Researcher: The starting design is an 89-residue minibinder: SEDEIIKILKFIIRVQKLIFKIKDKKLIKKIDKALDKAEDAFEDNDIKGFDKQTEIIKNLALEGGVSEKLINKFLKAYRNAREEMRLAQ

Its target, possibly a single domain, is from a Phage-Barnase-EndoU-ColicinE5/D-RelE like nuclease 3 domain-containing protein of unclassified Candidatus Bathyarchaeota: MSGFERFVKGVGIDPLVARKAIPKHKDILSEELLISVVLNATEDEMTWLDADHFIIEVRRRKGGGYVAVLIWVHDQRWRYYVYRVHVMASRGRSKL

The predicted pose of the binder on its target:
């Protein structure tokens, strides 16, 4: 199964996200949620890390911490590819 | 923290840029596996594990013929991510 089989109108999900991150965090992550986060992002919600990578940060209300979604813009057709998702567990400020 | 997350994401991006210069698919697979382990080590604040996997990625990238310039950019991202791990201890 290629990493691009799950593209929906220019949003793809990396196999590592689909097979590892999403199952690990089923209470807060789904393919539908990640696609929605990317499709509904406004320019001010995007933090660009280089010319073709940006992140969207979503703060968790339950249990603290937040979700960082790393998007790779990898072709001329404006395909967004959810390359990584990091869920940071919060243990208060000592975990910083 | 936002700084911690940005540093690990930049590390991940630098590994991706190493992979893009490698033609040997077996090396790419090994680097991908080491990257996954490095990300797990970072998440667990396992500095020894992160250092180990970074060294593996570096050596595989060198084996794959990656330029010194790209290796140095990768190592800079590694040092920045590692410093965040040290501060979290």
């Amino acid at each position: 199964m290629s990493g691009f089989e799950r593209f929906v109108k220019g949003v793809g999900i990396d196999p590592l996200v689909a097979r590892k991150a999403i199952p690990k965090h089923k209470d807060i992550l789904s393919e539908e949620l990640l696609i929605s986060v990317v499709l509904n992002a406004t320019e001010d919600e995007m933090t660009w890390l280089d010319a073709d990578h940006f992140i969207i940060e979503v703060r968790r209300r339950k249990g603290g911490g937040y979700v960082a979604v790393l998007i790779w813009v990898h072709d001329q057709r404006w395909r967004y590819y959810v390359y990584r998702v990091h869920v940071m567990a919060s243990r208060g400020r000592s975990k910083l | 923290s936002e700084d911690e997350i940005i540093k690990i994401l930049k590390f991940i991006i630098r590994v991706q840029k190493l992979i893009f210069k490698i033609k040997d698919k077996k090396l790419i697979k090994k680097i991908d596996k080491a990257l996954d382990k490095a990300e797990d080590a970072f998440e667990d604040n396992d500095i020894k594990g992160f250092d180990k996997q970074t060294e593996i990625i570096k050596n595989l990238a060198l084996e794959g013929g990656v330029s010194e310039k790209l290796i140095n950019k990768f190592l800079k991202a590694y040092r920045n991510a590692r410093e965040e791990m040290r501060l979290a201890q």

How does the binder sit?

Modeller: Its first helix lies across the target's strands, setting hydrophobic side chains against L49, I55, L70, W72 and their neighbours. Its second helix offers acidic residues to the target's K20, K24 and R84. All structures and outcomes here are computed, not measured. Each round is compared with the reference, the best design so far. Substituted residues are always the binder's, and the partners named for them are the target's.

Researcher: The first round makes E2S, I8P and Q16D in helix 1. E2 lies against the like-charged E57, I8 touches H86, and Q16 hydrogen-bonds to H53 between W72 and Y83. What happens?

Modeller: Predicted binding is weaker, and no reliable pose emerges. Proline may disrupt the helix and aspartate may suit aromatic neighbours poorly, but their effects cannot be separated.

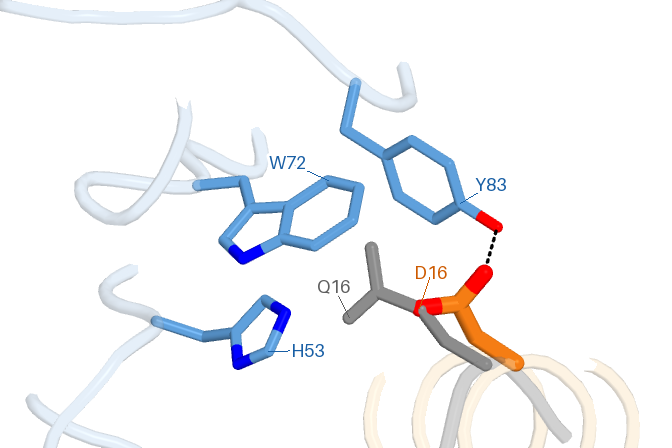
Q16D beside target H53, W72 and Y83, with the old side chain gray, the new one orange and target residues blue. Only one of the repeated predictions is pictured each time, with dashes for its possible hydrogen bonds; only those that persist from model to model count as bonds in the text.

Researcher: And I8L, K10R and R14Q? I8 rests on H86, K10 on L49, and R14 has no lasting partner.

Modeller: The modelled interface improves, making this the reference. L8 keeps H86 and Q14 stays free, though binder I12 loses H86. R10 adds a hydrogen bond to L49's backbone, a possible but unisolated source of the gain.

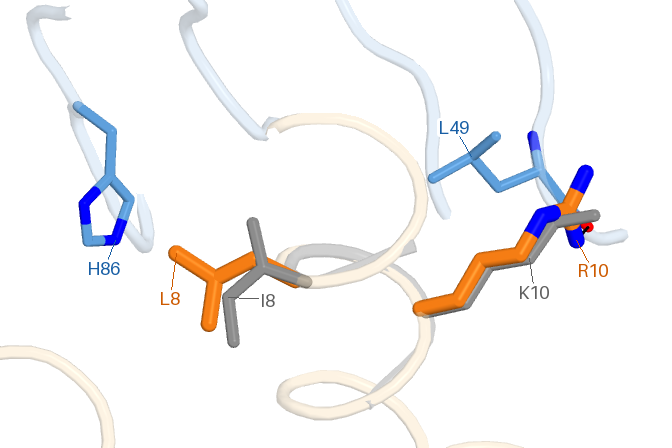
K10R and I8L with target L49 and H86.

Researcher: What about E2S alone, where the glutamate faces E57?

Modeller: Predicted binding is stronger, and S2 is carried forward. Serine hydrogen-bonds to E57, probably replacing repulsion with a favorable polar contact.

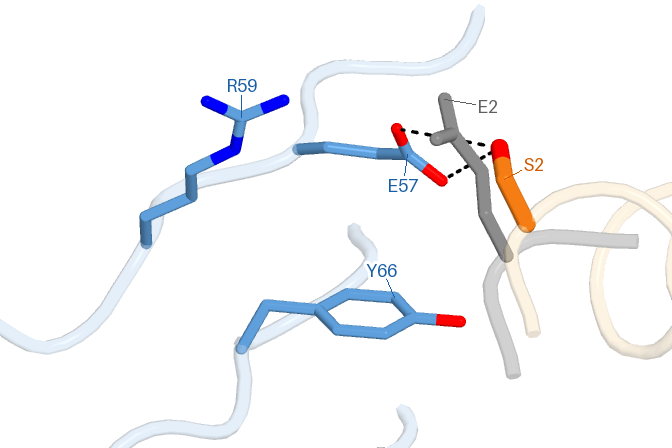
E2S with target E57, R59 and Y66.

Researcher: Next come L9G, I13A and Q16H. L9 touches I55 and L70; I13 touches L49, H53 and L70; Q16 still meets H53, W72 and Y83.

Modeller: The modelled interface improves greatly, and all three enter the reference. G9 only grazes the strands, A13 keeps H53, and H16 retains glutamine's partners. Elsewhere, binder I6 gains T47 and binder D32 pairs with R84, while R10's backbone bond disappears. Smaller side chains may let the helix settle better, and histidine's ring may suit the aromatic site.

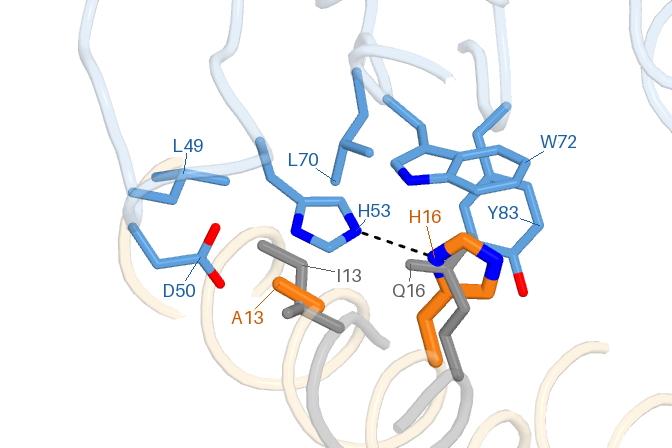
Q16H and I13A with target L49, H53, L70, W72 and Y83.

Researcher: How do I6L, I19V and D40L fare? I6 covers T47 and L49, I19 brushes Y83, and D40 forms a salt bridge with K20.

Modeller: Predicted binding is much weaker. L6 keeps only T47, V19 has no steady partner, and L40 merely skims K24. Binder D36 also loses packing against L16 and K20. The missing salt bridge and reduced packing could both contribute.

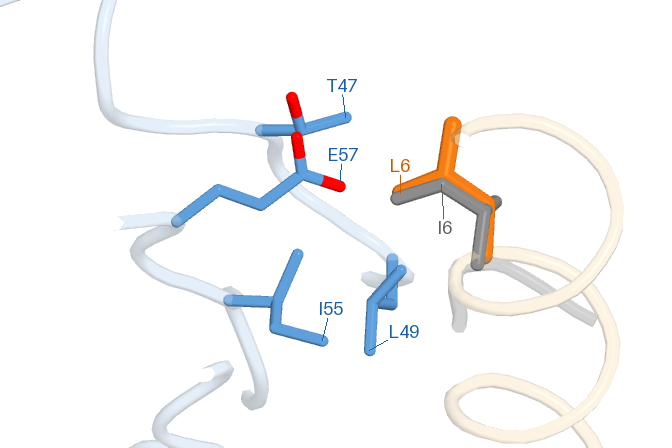
I6L with target T47, L49, I55 and E57.

Researcher: Consider H16Y, E39K and E43D. H16 bonds to H53, E39 pairs with R84, E43 pairs with K24, and both glutamates hydrogen-bond to H86.

Modeller: The modelled interface deteriorates sharply, leaving no dependable pose. Plausibly, lysine repels R84, aspartate falls short and tyrosine crowds its site.

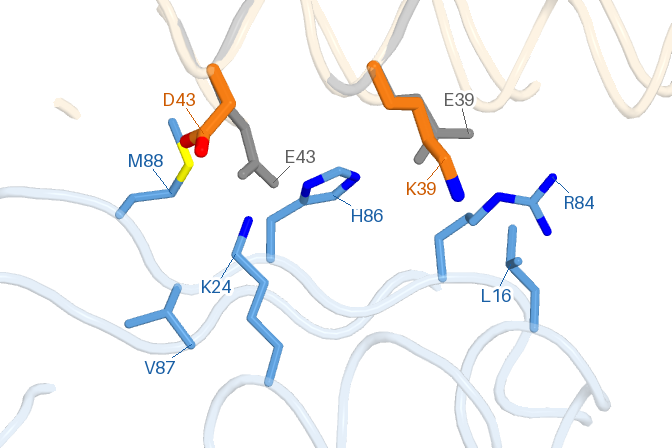
E43D and E39K, laid onto the earlier design's pose, with target K24, R84 and H86.

Researcher: What if H16Q alone restores glutamine beside H53, W72 and Y83?

Modeller: Much weaker binding is predicted. The pose shifts, Q16 only brushes R84, and binder I5 leaves Y66, A68 and M88. Glutamine did reach H53 in the starting design, so the need for histidine may depend on the trimmed helix around it.

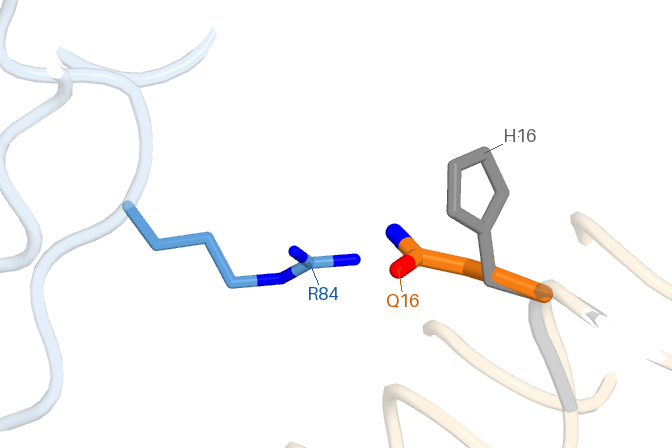
H16Q near target R84, with the old binder laid onto the new pose.

Researcher: Now S2R, I5L and I12F. S2 lightly touches E57 and Y66; I5 nestles among I55, Y66, A68 and M88; I12 meets L70, Y83 and R84.

Modeller: The modelled interface deteriorates badly, although R2 pairs with E57 and hydrogen-bonds to T47. L5 trades Y66 for E57, F12 loses Y83, and helix 2's contacts rearrange. Altered hydrophobic shapes may cost more than the salt bridge returns.

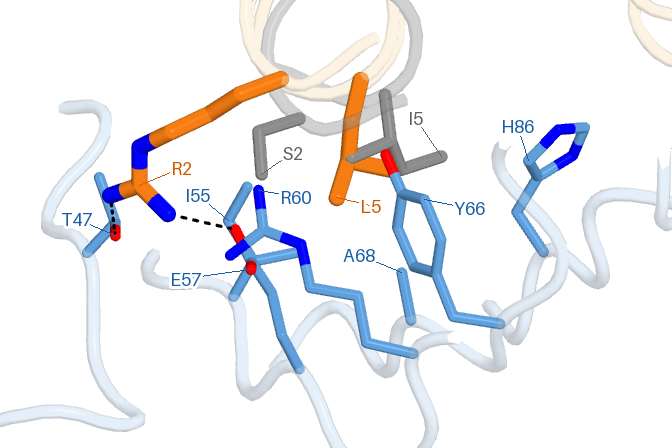
I5L and S2R with target T47, I55, E57, Y66 and A68.

Researcher: And E4L, I12V and H16L? E4 lies on M88, I12 on L70, Y83 and R84, and H16 bonds to H53.

Modeller: Predicted binding is far weaker, with no trustworthy placement. Leucine cannot make histidine's hydrogen bond, which may matter, as may valine's shorter reach.

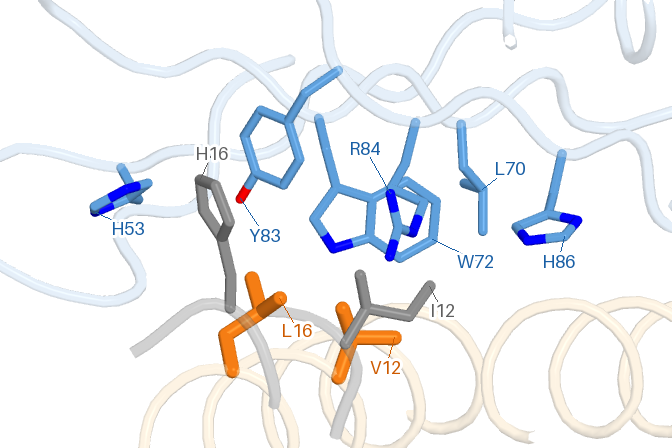
I12V and H16L with target H53, L70, W72, Y83 and R84.

Researcher: What does I5K do by itself, at the patch of I55, Y66, A68 and M88?

Modeller: It makes the modelled interface deteriorate severely. K5 gives up that patch for a salt bridge with E57, the pose moves, and binder D40 loses K20. The position apparently needs hydrophobic packing more than a charge pair.

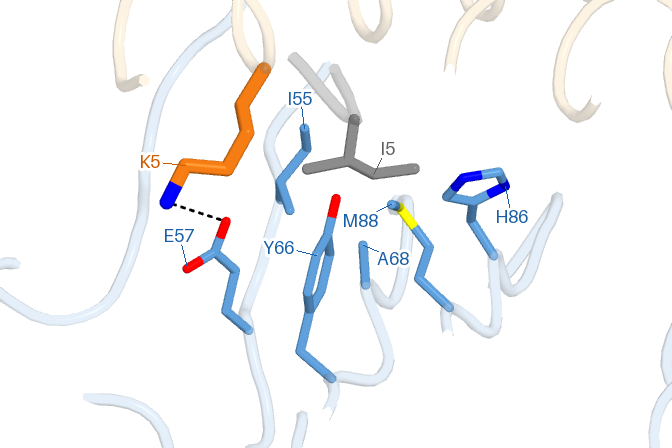
I5K with target I55, E57, Y66, A68 and M88.

Researcher: Take S2R, R10Y and H16K. S2 grazes E57 and Y66, R10 rests on L49, and H16 sits with H53, W72 and Y83.

Modeller: Predicted binding is considerably weaker, and the binder shifts. R2 hydrogen-bonds to T47 and the backbone of D44 and M46, but Y10 finds no stable contact and K16 lands near the like-charged R84. Binder I5 leaves its patch as it does with H16Q, suggesting that losing histidine contributes.

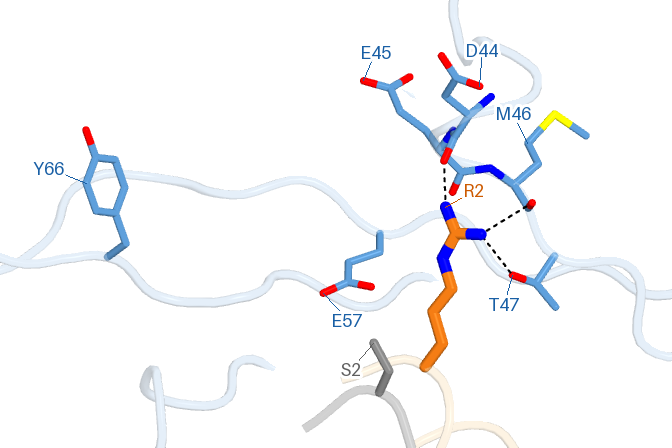
S2R with target D44, M46, T47, E57 and Y66.

Researcher: What about D36S in helix 2? D36 touches L16 and forms a salt bridge with K20.

Modeller: The modelled interface deteriorates markedly from this one substitution. S36 holds no steady contact, presumably because it is shorter and lacks the charge to engage K20.

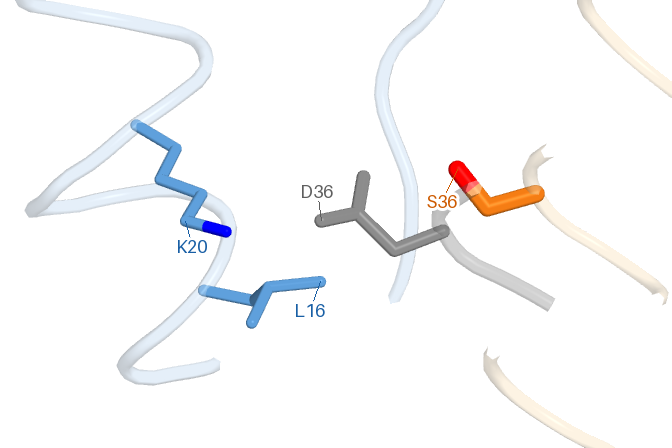
D36S with target L16 and K20.

Researcher: Then D3N, H16I and E43Q? D3 has no regular partner, H16 bonds to H53, and E43 engages K24 and H86.

Modeller: Far weaker binding is predicted, and the pose is uncertain. Isoleucine cannot bond to H53 and glutamine cannot form a salt bridge with K24, so either could be responsible.

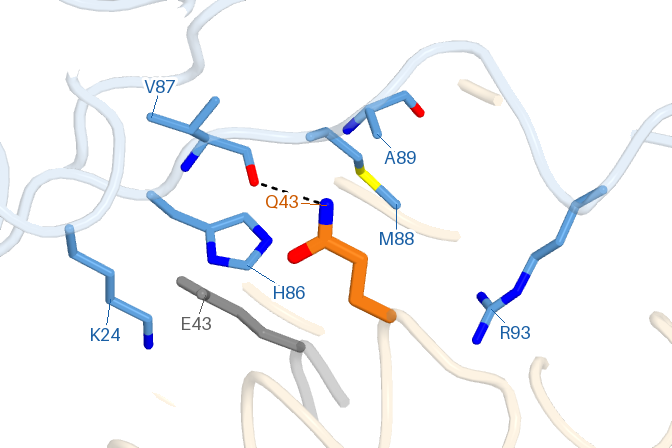
E43Q with target K24, H86 and V87.

Researcher: How about I5L, I6F and E43Q? I5 fills its hydrophobic patch, I6 spans T47 and L49, and E43 holds K24 and H86.

Modeller: The modelled interface deteriorates greatly. L5 touches just I55 and E57, F6 loses L49, and Q43 bonds to V87's backbone instead of its old partners. Isoleucine's shape may fit both sites better, though the lost charge confounds that reading.

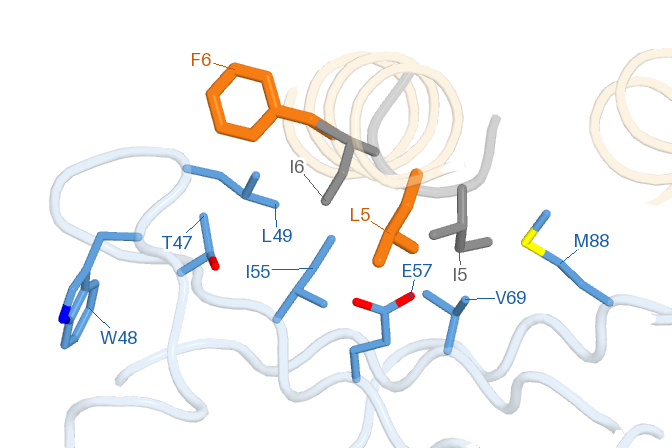
I5L and I6F with target T47, L49, I55, E57 and M88.

Researcher: And E4K, L8F and F20M, whose present residues touch M88, H86 and W72 respectively?

Modeller: Predicted binding is much weaker. K4 and M20 lose their partners. F8 stays on H86, but binder E39 no longer hydrogen-bonds to it. Losing the aromatic contact with W72 and crowding H86 are both possible causes.

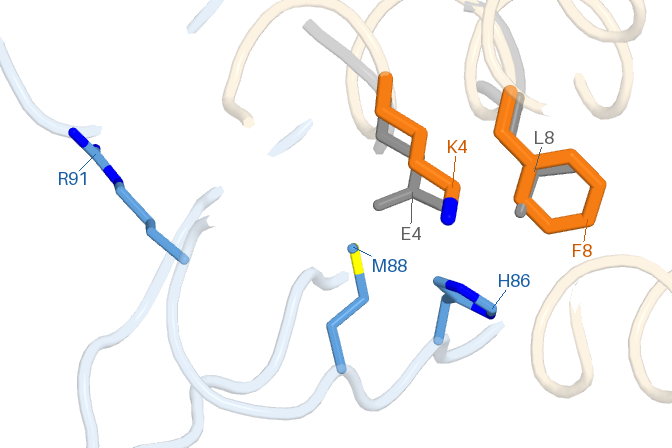
E4K and L8F with target H86, M88 and R91.

Researcher: What follows from E4N, E39I and E43T? E4 lies on M88, while E39 and E43 engage R84, K24 and H86.

Modeller: The modelled interface deteriorates steeply, with no credible pose. Removing acids that face the target's basic residues is a likely reason.

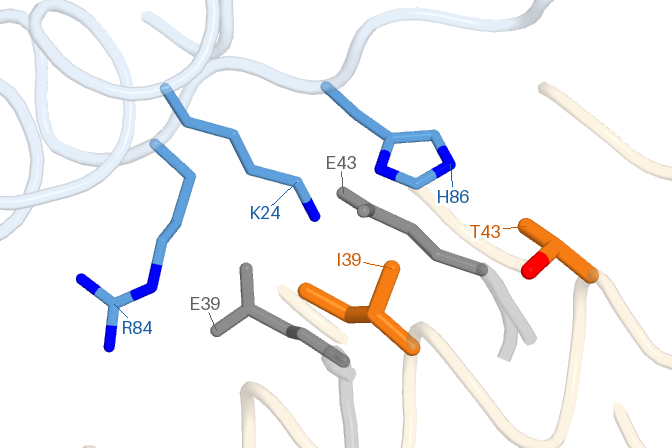
E39I and E43T with target K24, R84 and H86.

Researcher: Which design is best overall?

Modeller: The reference from round four, combining E2S, I8L, L9G, K10R, I13A, R14Q and Q16H. Its predicted binding is far stronger than the start's, and its interface is modelled with confidence: SSDEIIKLGRFIAQVHKLIFKIKDKKLIKKIDKALDKAEDAFEDNDIKGFDKQTEIIKNLALEGGVSEKLINKFLKAYRNAREEMRLAQ

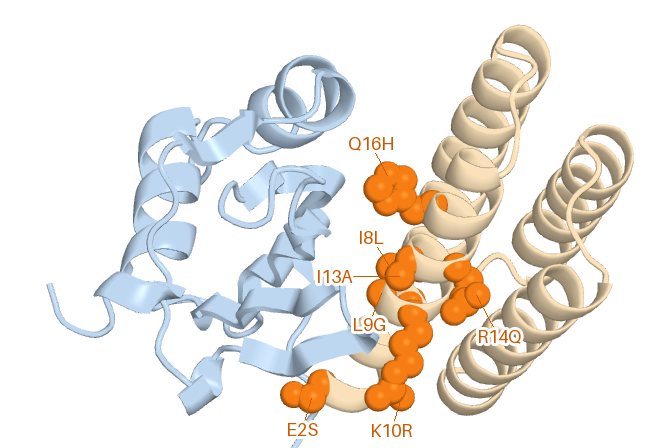
The whole final complex, with the target pale blue, the binder pale orange and side chains that differ from the start as orange spheres.

Researcher: So what does this target want from a binder?

Modeller: On helix 1, the predictions favor isoleucine at 5 against the hydrophobic patch, histidine at 16 among H53, W72 and Y83, and serine rather than glutamate at 2, near E57. Single substitutions support each. Combined substitutions suggest, less firmly, small residues at 9 and 13, isoleucines at 6 and 12, and phenylalanine at 20 against W72.

On helix 2, they favor acids facing the target's K20, K24 and R84: most clearly D36, and probably E39, D40 and E43. Avoid removing those charges, replacing H16, or trading hydrophobic fit for a salt bridge with E57.